# Substitutions in a minibinder against a secretion system C-terminal sorting domain-containing protein

The target was a bacterial secretion system C-terminal sorting domain-containing protein.

Target sequence: MTVSKEVEKTDIPAVFAMDQNYPNPFNPSTNIRFSLPQASNVTLAVYDMLGRKVATLINGEQMNAAYHTVKFDASALASGMYIYRIEAGSFVSTKKMMLIK

Starting minibinder sequence: SSPPEMSVNRAIEIIDDFDPENPEKEAVEALEAFLVYLEDHPDFADNDDYDTTIAELKALFALIEAGNFTEADKGEFRAKLLKLKAIVVAAQ

Structure prediction before any mutation:
């Protein structure tokens, strides 16, 4: 068995999706999982309640068909509600998460 | 101002500068974040006027995404934001 950056056959998702972050509420770190059924250009960003982009977790990166998990560290942000948004090709998904310090 | 009121005030500023014929990507992203932030907000649970107003704003936002958003739709969006602001202020 080879461990590599390539996707194992059993890990290829059937659909595009982005999961609710876990844990939620979180302090100060949380995980964002998303699924790509095909290789895609991915942007994942975080916004505050005033629509300002406060973090870019993935910035136009070509990513393989797989389940992906990204850790978000909000140590520098104030407690509150935040919005995270993925673009993966034509797929777009947006969800909210609560930071409680 | 409460966080929901601040968010609605910012959305009004964004819509006032919004050009339906030339939607700026950052403005569209900010409006989307605003709607997600306010959707199902715990401070307004069981408030039918709030929920209806959010749904109407989401329908207007979908026209932006579809490229079918007009000056008349911008006016409606602003009117719904003012209604939403009134609901938010009354709850404080």
């Amino acid at each position: 068995m080879t461990v590599s950056k390539e996707v194992e056959k059993t890990d290829i998702p059937a659909v595009f999706a982005m999961d609710q972050n876990y844990p939620n509420p979180f302090n100060p770190s949380t995980n964002i999982r998303f699924s790509l059924p095909q290789a895609s250009n991915v942007t994942l960003a975080v916004y505050d309640m005033l629509g300002r982009k406060v973090a870019t977790l993935i910035n136009g990166e070509q990513m393989n068909a797989a389940y992906h998990t990204v850790k978000f560290d909000a140590s520098a942000l104030a407690s509150g509600m935040y919005i995270y948004r993925i673009e993966a090709g034509s797929f777009v998904s947006t969800k909210k998460m609560m930071l409680i310090k | 101002s409460s966080p929901p009121e601040m968010s609605v005030n910012r959305a009004i500023e964004i819509i006032d500068d919004f050009d339906p014929e030339n939607p700026e990507k950052e403005a569209v992203e900010a409006l989307e974040a605003f709607l997600v932030y306010l959707e199902d907000h715990p401070d307004f649970a069981d408030n039918d006027d709030y929920d209806t107003t959010i749904a109407e704003l989401k329908a207007l936002f979908a026209l932006i995404e579809a490229g079918n958003f007009t000056e008349a739709d911008k006016g409606e969006f602003r009117a719904k934001l003012l209604k939403l602001k009134a609901i938010v202020v009354a709850a404080q």

Every structure and every effect on binding described here was computed rather than measured.

Design 1. The S7F variant's predicted grip on the target was looser than that of the starting binder. The substitution replaced a small polar side chain in helix 1 with a large aromatic one. Neither version could be placed reliably on the target, so contacts could not explain the result. The starting binder remained the current lead.

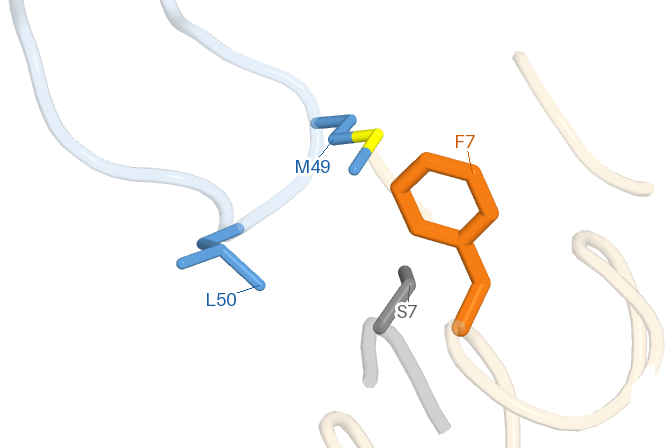
S7F is shown near target Met49 and Leu50, with the old side chain gray, the new one orange and target residues blue. These views use one predicted model apiece and draw its polar contacts as dashes; the text goes by what most predictions agree on, which may be fewer bonds.

Design 2. Engineered into the current lead, V36T loosened predicted binding and was dropped. Threonine kept the branched shape of this helix 2 valine while exchanging a methyl group for a hydroxyl. The binding arrangement was again too uncertain to interpret.

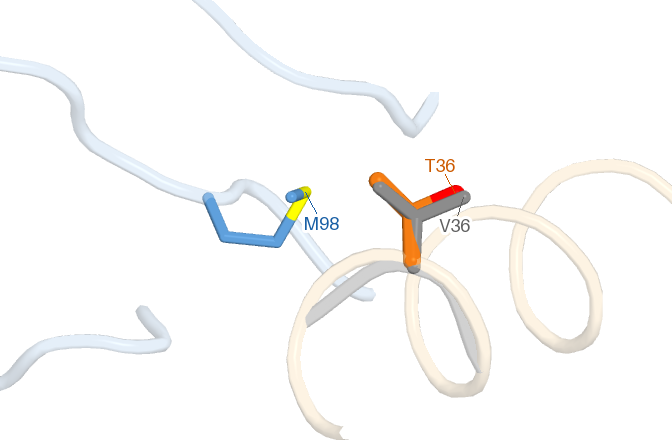
V36T is shown near target Met98, with the old binder laid onto the new pose.

Design 3. With K25R, the binder's engagement with the target was expected to be impaired. This helix 2 position stayed positively charged, but neither model offered trustworthy contacts to compare. Lysine was retained.

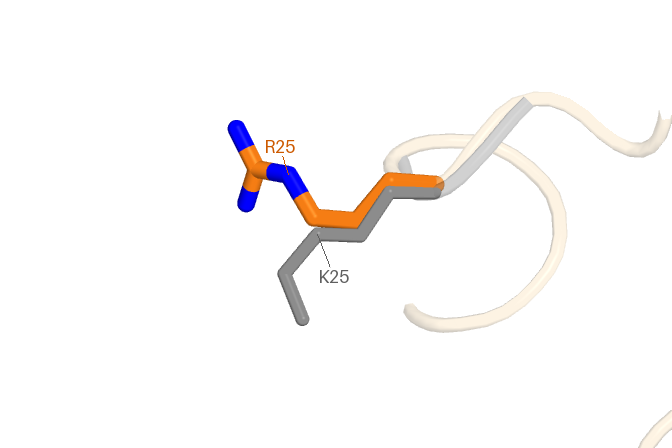
K25R is shown with the old binder laid onto the new pose and no target residue close enough to draw.

Design 4. In the E29V variant, the binder's modelled hold was far stronger. The binder now took up a well-defined position, with Val29 in helix 2 resting against target Tyr47 and Arg85. A compact nonpolar side chain probably suited the tyrosine ring and the hydrocarbon stretch of the arginine better than glutamate, whose charge is costly to bury. This design became the current lead.

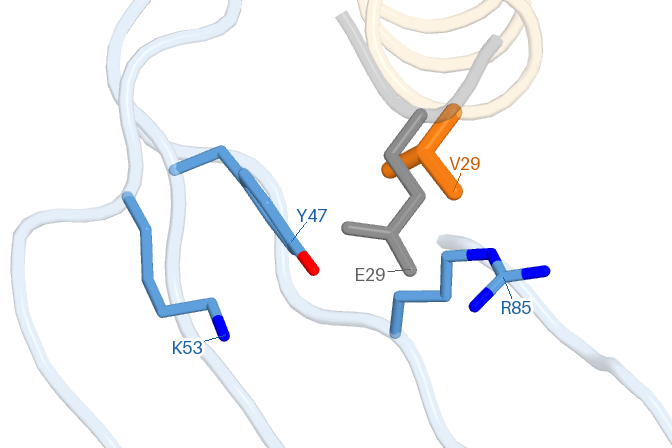
E29V is shown with target Tyr47, Lys53 and Arg85.

Design 5. V36T, now made alongside Val29, gave a looser predicted grip than the current lead. Binder Val36 had lain against target Ile83, Thr94, Lys95 and Lys96, with its backbone hydrogen-bonded to Lys96. Threonine lost both interactions with Lys96 and formed a hydrogen bond to target Thr94, while binder Glu32 lost its own bond to that residue. The new hydroxyl may have competed for an existing partner. Valine stayed.

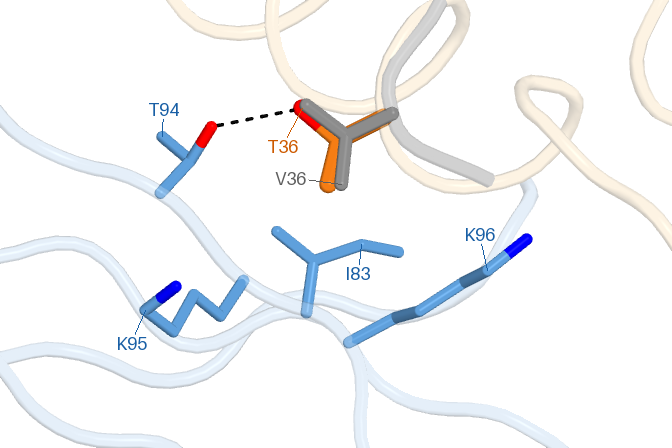
V36T is shown with target Ile83, Thr94, Lys95 and Lys96.

Design 6. Introduced into the current lead, E32D tightened computed binding and was carried forward. Like glutamate, aspartate at this helix 2 position formed a salt bridge with target Arg85 and both touched and hydrogen-bonded to target Thr94. Elsewhere, binder Val36 lost its backbone bond to target Lys96, so the contacts alone did not explain the gain. Possibly the shorter side chain gave up less freedom in reaching the same partners.

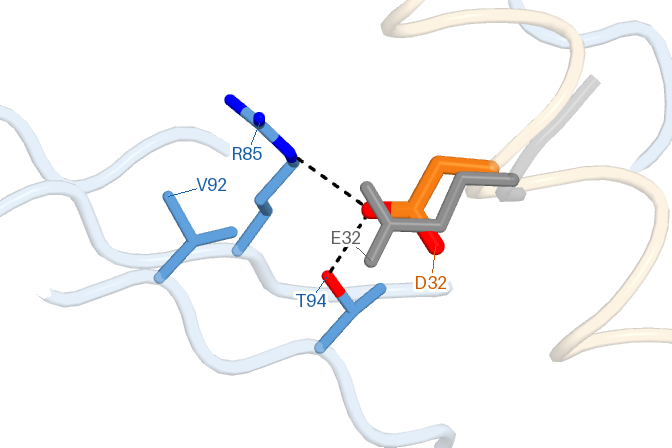
E32D is shown with target Arg85, Val92 and Thr94.

Design 7. When the binder took on D32S, its predicted engagement was greatly impaired. Serine kept the hydrogen bond to target Thr94 but lost the packing there and the salt bridge to target Arg85. Binder Val36 also parted from target Ile83. A hydrogen bond alone apparently could not replace the charge pair, and Asp32 was kept.

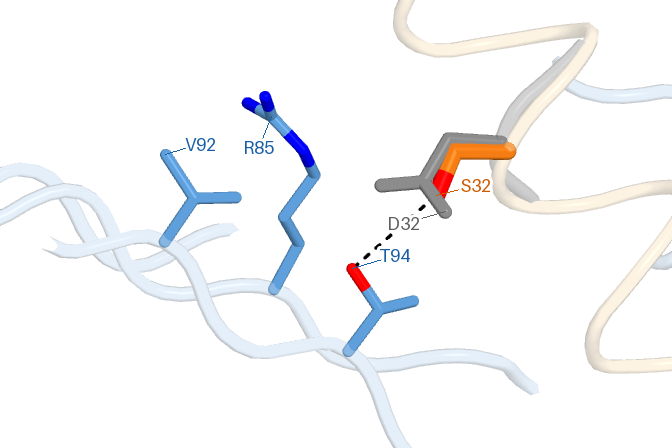
D32S is shown with target Arg85, Val92 and Thr94.

Design 8. In the V36H variant, the computed hold was far weaker. Valine had spanned target Ile83, Thr94 and Lys95, whereas histidine touched only Thr94 and hydrogen-bonded to its backbone. Threonine and histidine had thus each gained a hydrogen bond at the cost of packing, which suggested that this patch of target strands preferred a compact nonpolar partner. The substitution was dropped.

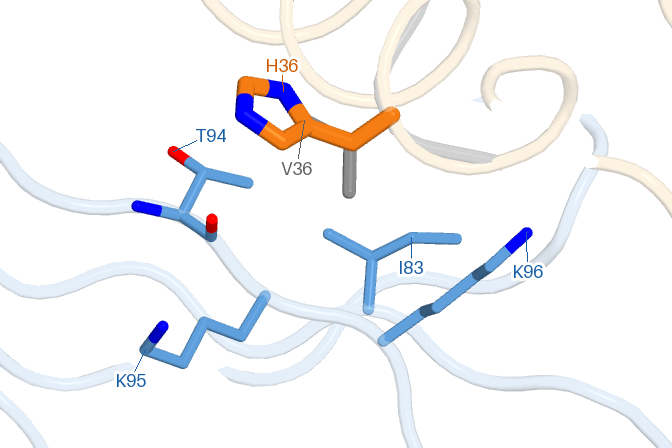
V36H is shown with target Ile83, Thr94, Lys95 and Lys96.

Design 9. The K25Q variant's modelled grip was much looser than the current lead's. Binder Lys25 had formed a salt bridge with Glu87 on a target strand. Glutamine still reached that residue, but only through a hydrogen bond. The missing positive charge was the likely cost, and lysine stayed.

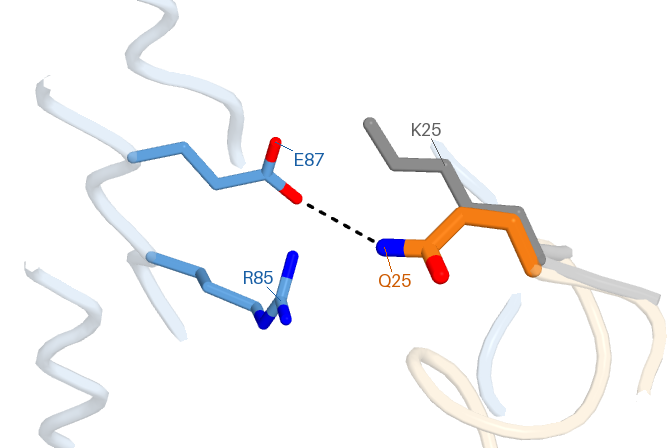
K25Q is shown with target Arg85 and Glu87.

Design 10. Built into the current lead, Y37R sharply loosened predicted binding. In helix 2, binder Tyr37 had covered target Met49, Met81 and Ile83, while its backbone bonded to target Lys96. With arginine, the binder could no longer be placed reliably. A flexible, charged side chain was probably a poor replacement for an aromatic ring on this hydrophobic cluster, and it was not kept.

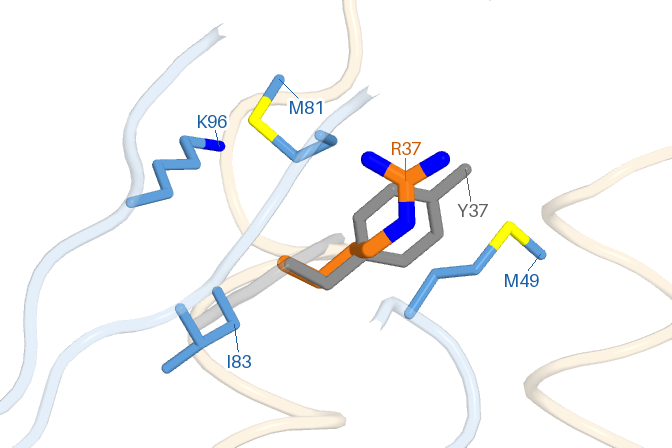
Y37R is shown with target Met49, Met81, Ile83 and Lys96.

Design 11. With K25E, engagement was expected to be severely impaired. The salt bridge to target Glu87 gave way to two negative charges close together, and regaining the backbone bond from binder Val36 to target Lys96 did not compensate. Together with K25Q, this pointed to a need for positive charge, although the earlier K25R result, in a poorly placed binder, cautioned against assuming arginine would serve. Lys25 remained.

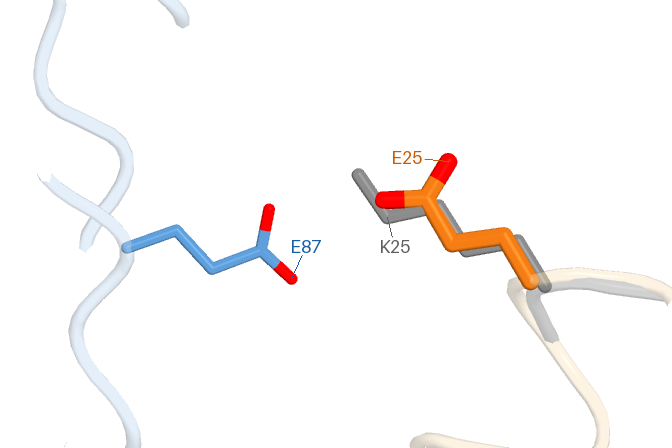
K25E is shown with target Glu87.

Design 12. In the E39R variant, the binder's predicted hold was much weaker. Glu39, in a binder loop, had hydrogen-bonded to target Lys96 through its backbone, and the variant had no dependable placement. Arginine could in principle make the same bond, so that contact did not explain the loss. Repulsion from target Lys95 and Lys96 was one possibility. Glutamate was retained.

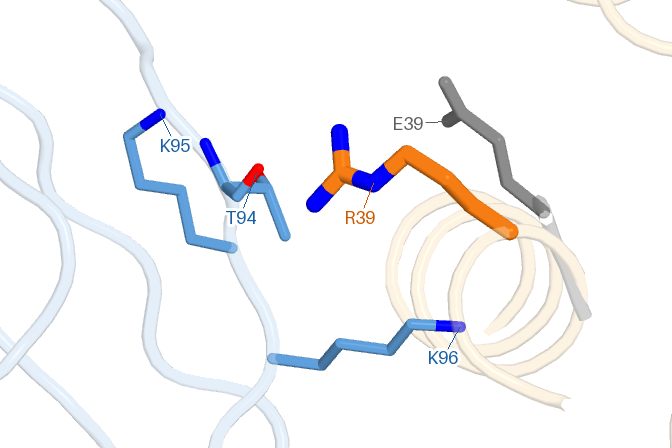
E39R is shown with target Thr94, Lys95 and Lys96, with the variant laid onto the earlier design's pose.

Design 13. The D40T variant's computed grip was far looser than before. Binder loop residue Asp40 had only grazed target Lys96. Threonine made a hydrogen bond to it, but binder Val36 lost contact with target Ile83. That lost packing, or the removal of a negative charge near the lysine, may have outweighed the new bond. The current lead stood.

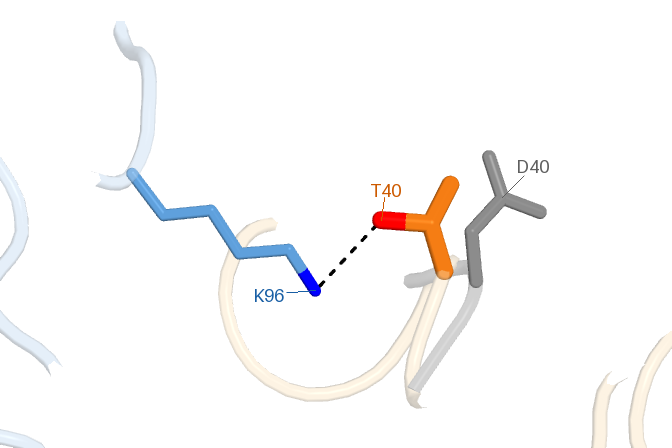
D40T is shown with target Lys96.

Design 14. Placed in the current lead, D32V greatly loosened modelled binding and was discarded. Valine still touched target Thr94 but could neither hydrogen-bond to it nor pair with target Arg85. Binder Val36 regained its backbone bond to target Lys96, yet binder Val36 and Tyr37 both left target Ile83, and binder Ser7 lost its bond to the backbone of target Met49. As with D32S, removing the acid seemed to unsettle contacts beyond its own.

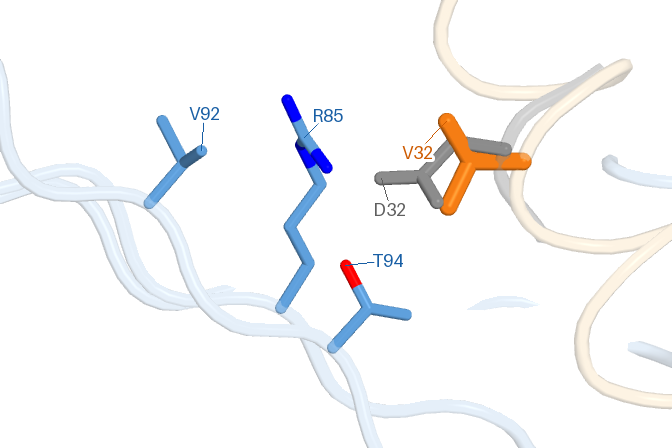
D32V is shown with target Arg85, Val92 and Thr94.

Design 15. When the binder took on F34I, its predicted engagement was greatly enhanced. Phe34 in helix 2 had made no consistent contact with the target, whereas isoleucine nestled against Leu50 in a target loop. Binder Ala33 also gained contact with target Tyr47, and binder Val36 recovered its backbone bond to target Lys96. The smaller, branched side chain may have let the helix settle more closely. This design became the current lead.

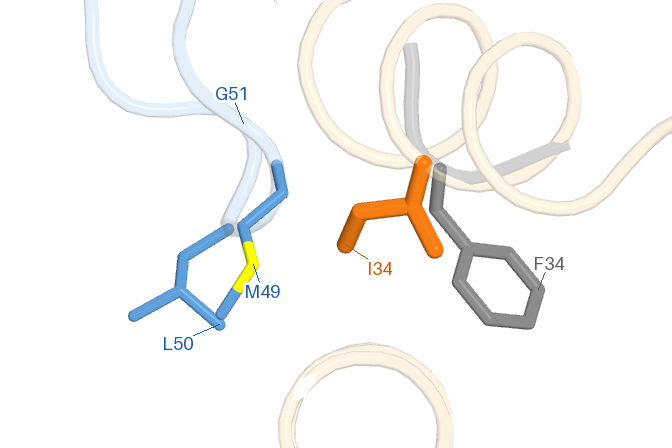
F34I is shown with target Met49, Leu50 and Gly51.

Design 16. In the A33V variant, the modelled hold was essentially unchanged. Ala33 in helix 2 had touched target Tyr47 and Ile83, and valine reached target Gly51 as well. However, binder Ala30 lost its contact with that glycine, and binder Val36 no longer lay against target Lys96. The extra bulk seemed only to redistribute packing, and alanine was kept.

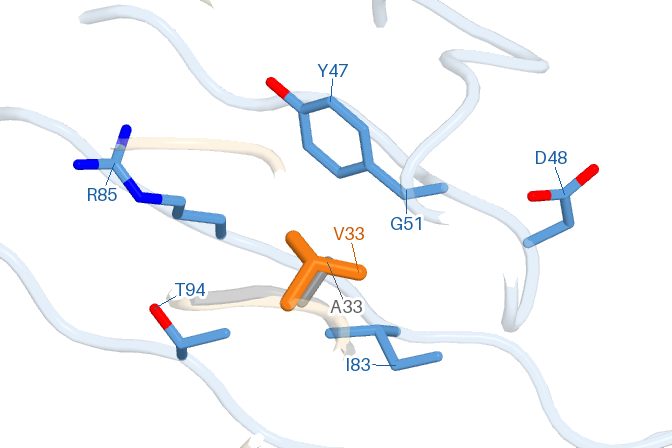
A33V is shown with target Tyr47, Asp48, Gly51, Ile83, Arg85 and Thr94.

The best design overall was design 15, which carried E29V, E32D and F34I. It was predicted to bind far better than the starting binder, through a confidently modelled interface.

Final minibinder sequence: SSPPEMSVNRAIEIIDDFDPENPEKEAVVALDAILVYLEDHPDFADNDDYDTTIAELKALFALIEAGNFTEADKGEFRAKLLKLKAIVVAAQ

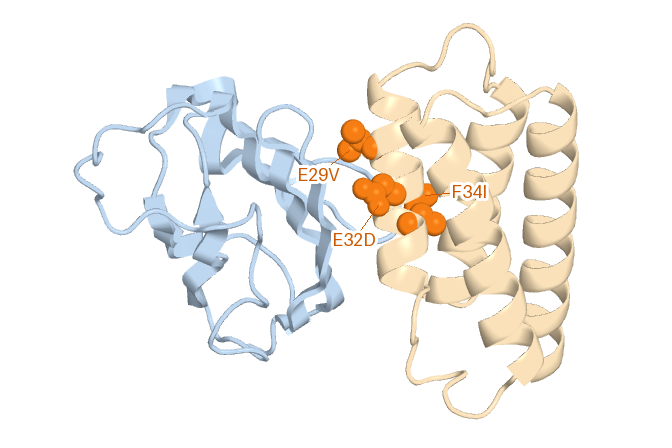
The final complex is shown with the target pale blue, the binder pale orange and the side chains changed by E29V, E32D and F34I as orange spheres.

The predictions favored an interface carried by binder helix 2, with helix 1 residues Pro3, Met6, Ser7 and Arg10 meeting the target loop at Met49 and Leu50. They favored compact nonpolar side chains at three binder positions: Val29 against target Tyr47 and Arg85, Ile34 against target Leu50, and Val36 across target Ile83 and Thr94 to Lys96. Binder Tyr37 supplied an aromatic ring for target Met49, Met81 and Ile83, while position 33 accepted alanine or valine.

Around that packing, the predictions favored complementary charges: binder Lys25 opposite target Glu87, the short acid Asp32 opposite target Arg85 and Thr94, and the acidic binder loop residues Glu39 and Asp40 near target Lys96. They argued against removing or reversing those charges, and against glutamate at position 29, phenylalanine at 34, polar side chains at 36 and arginine at 37. Wherever a side chain gained a hydrogen bond while packing or a salt bridge was lost, predicted binding was weaker.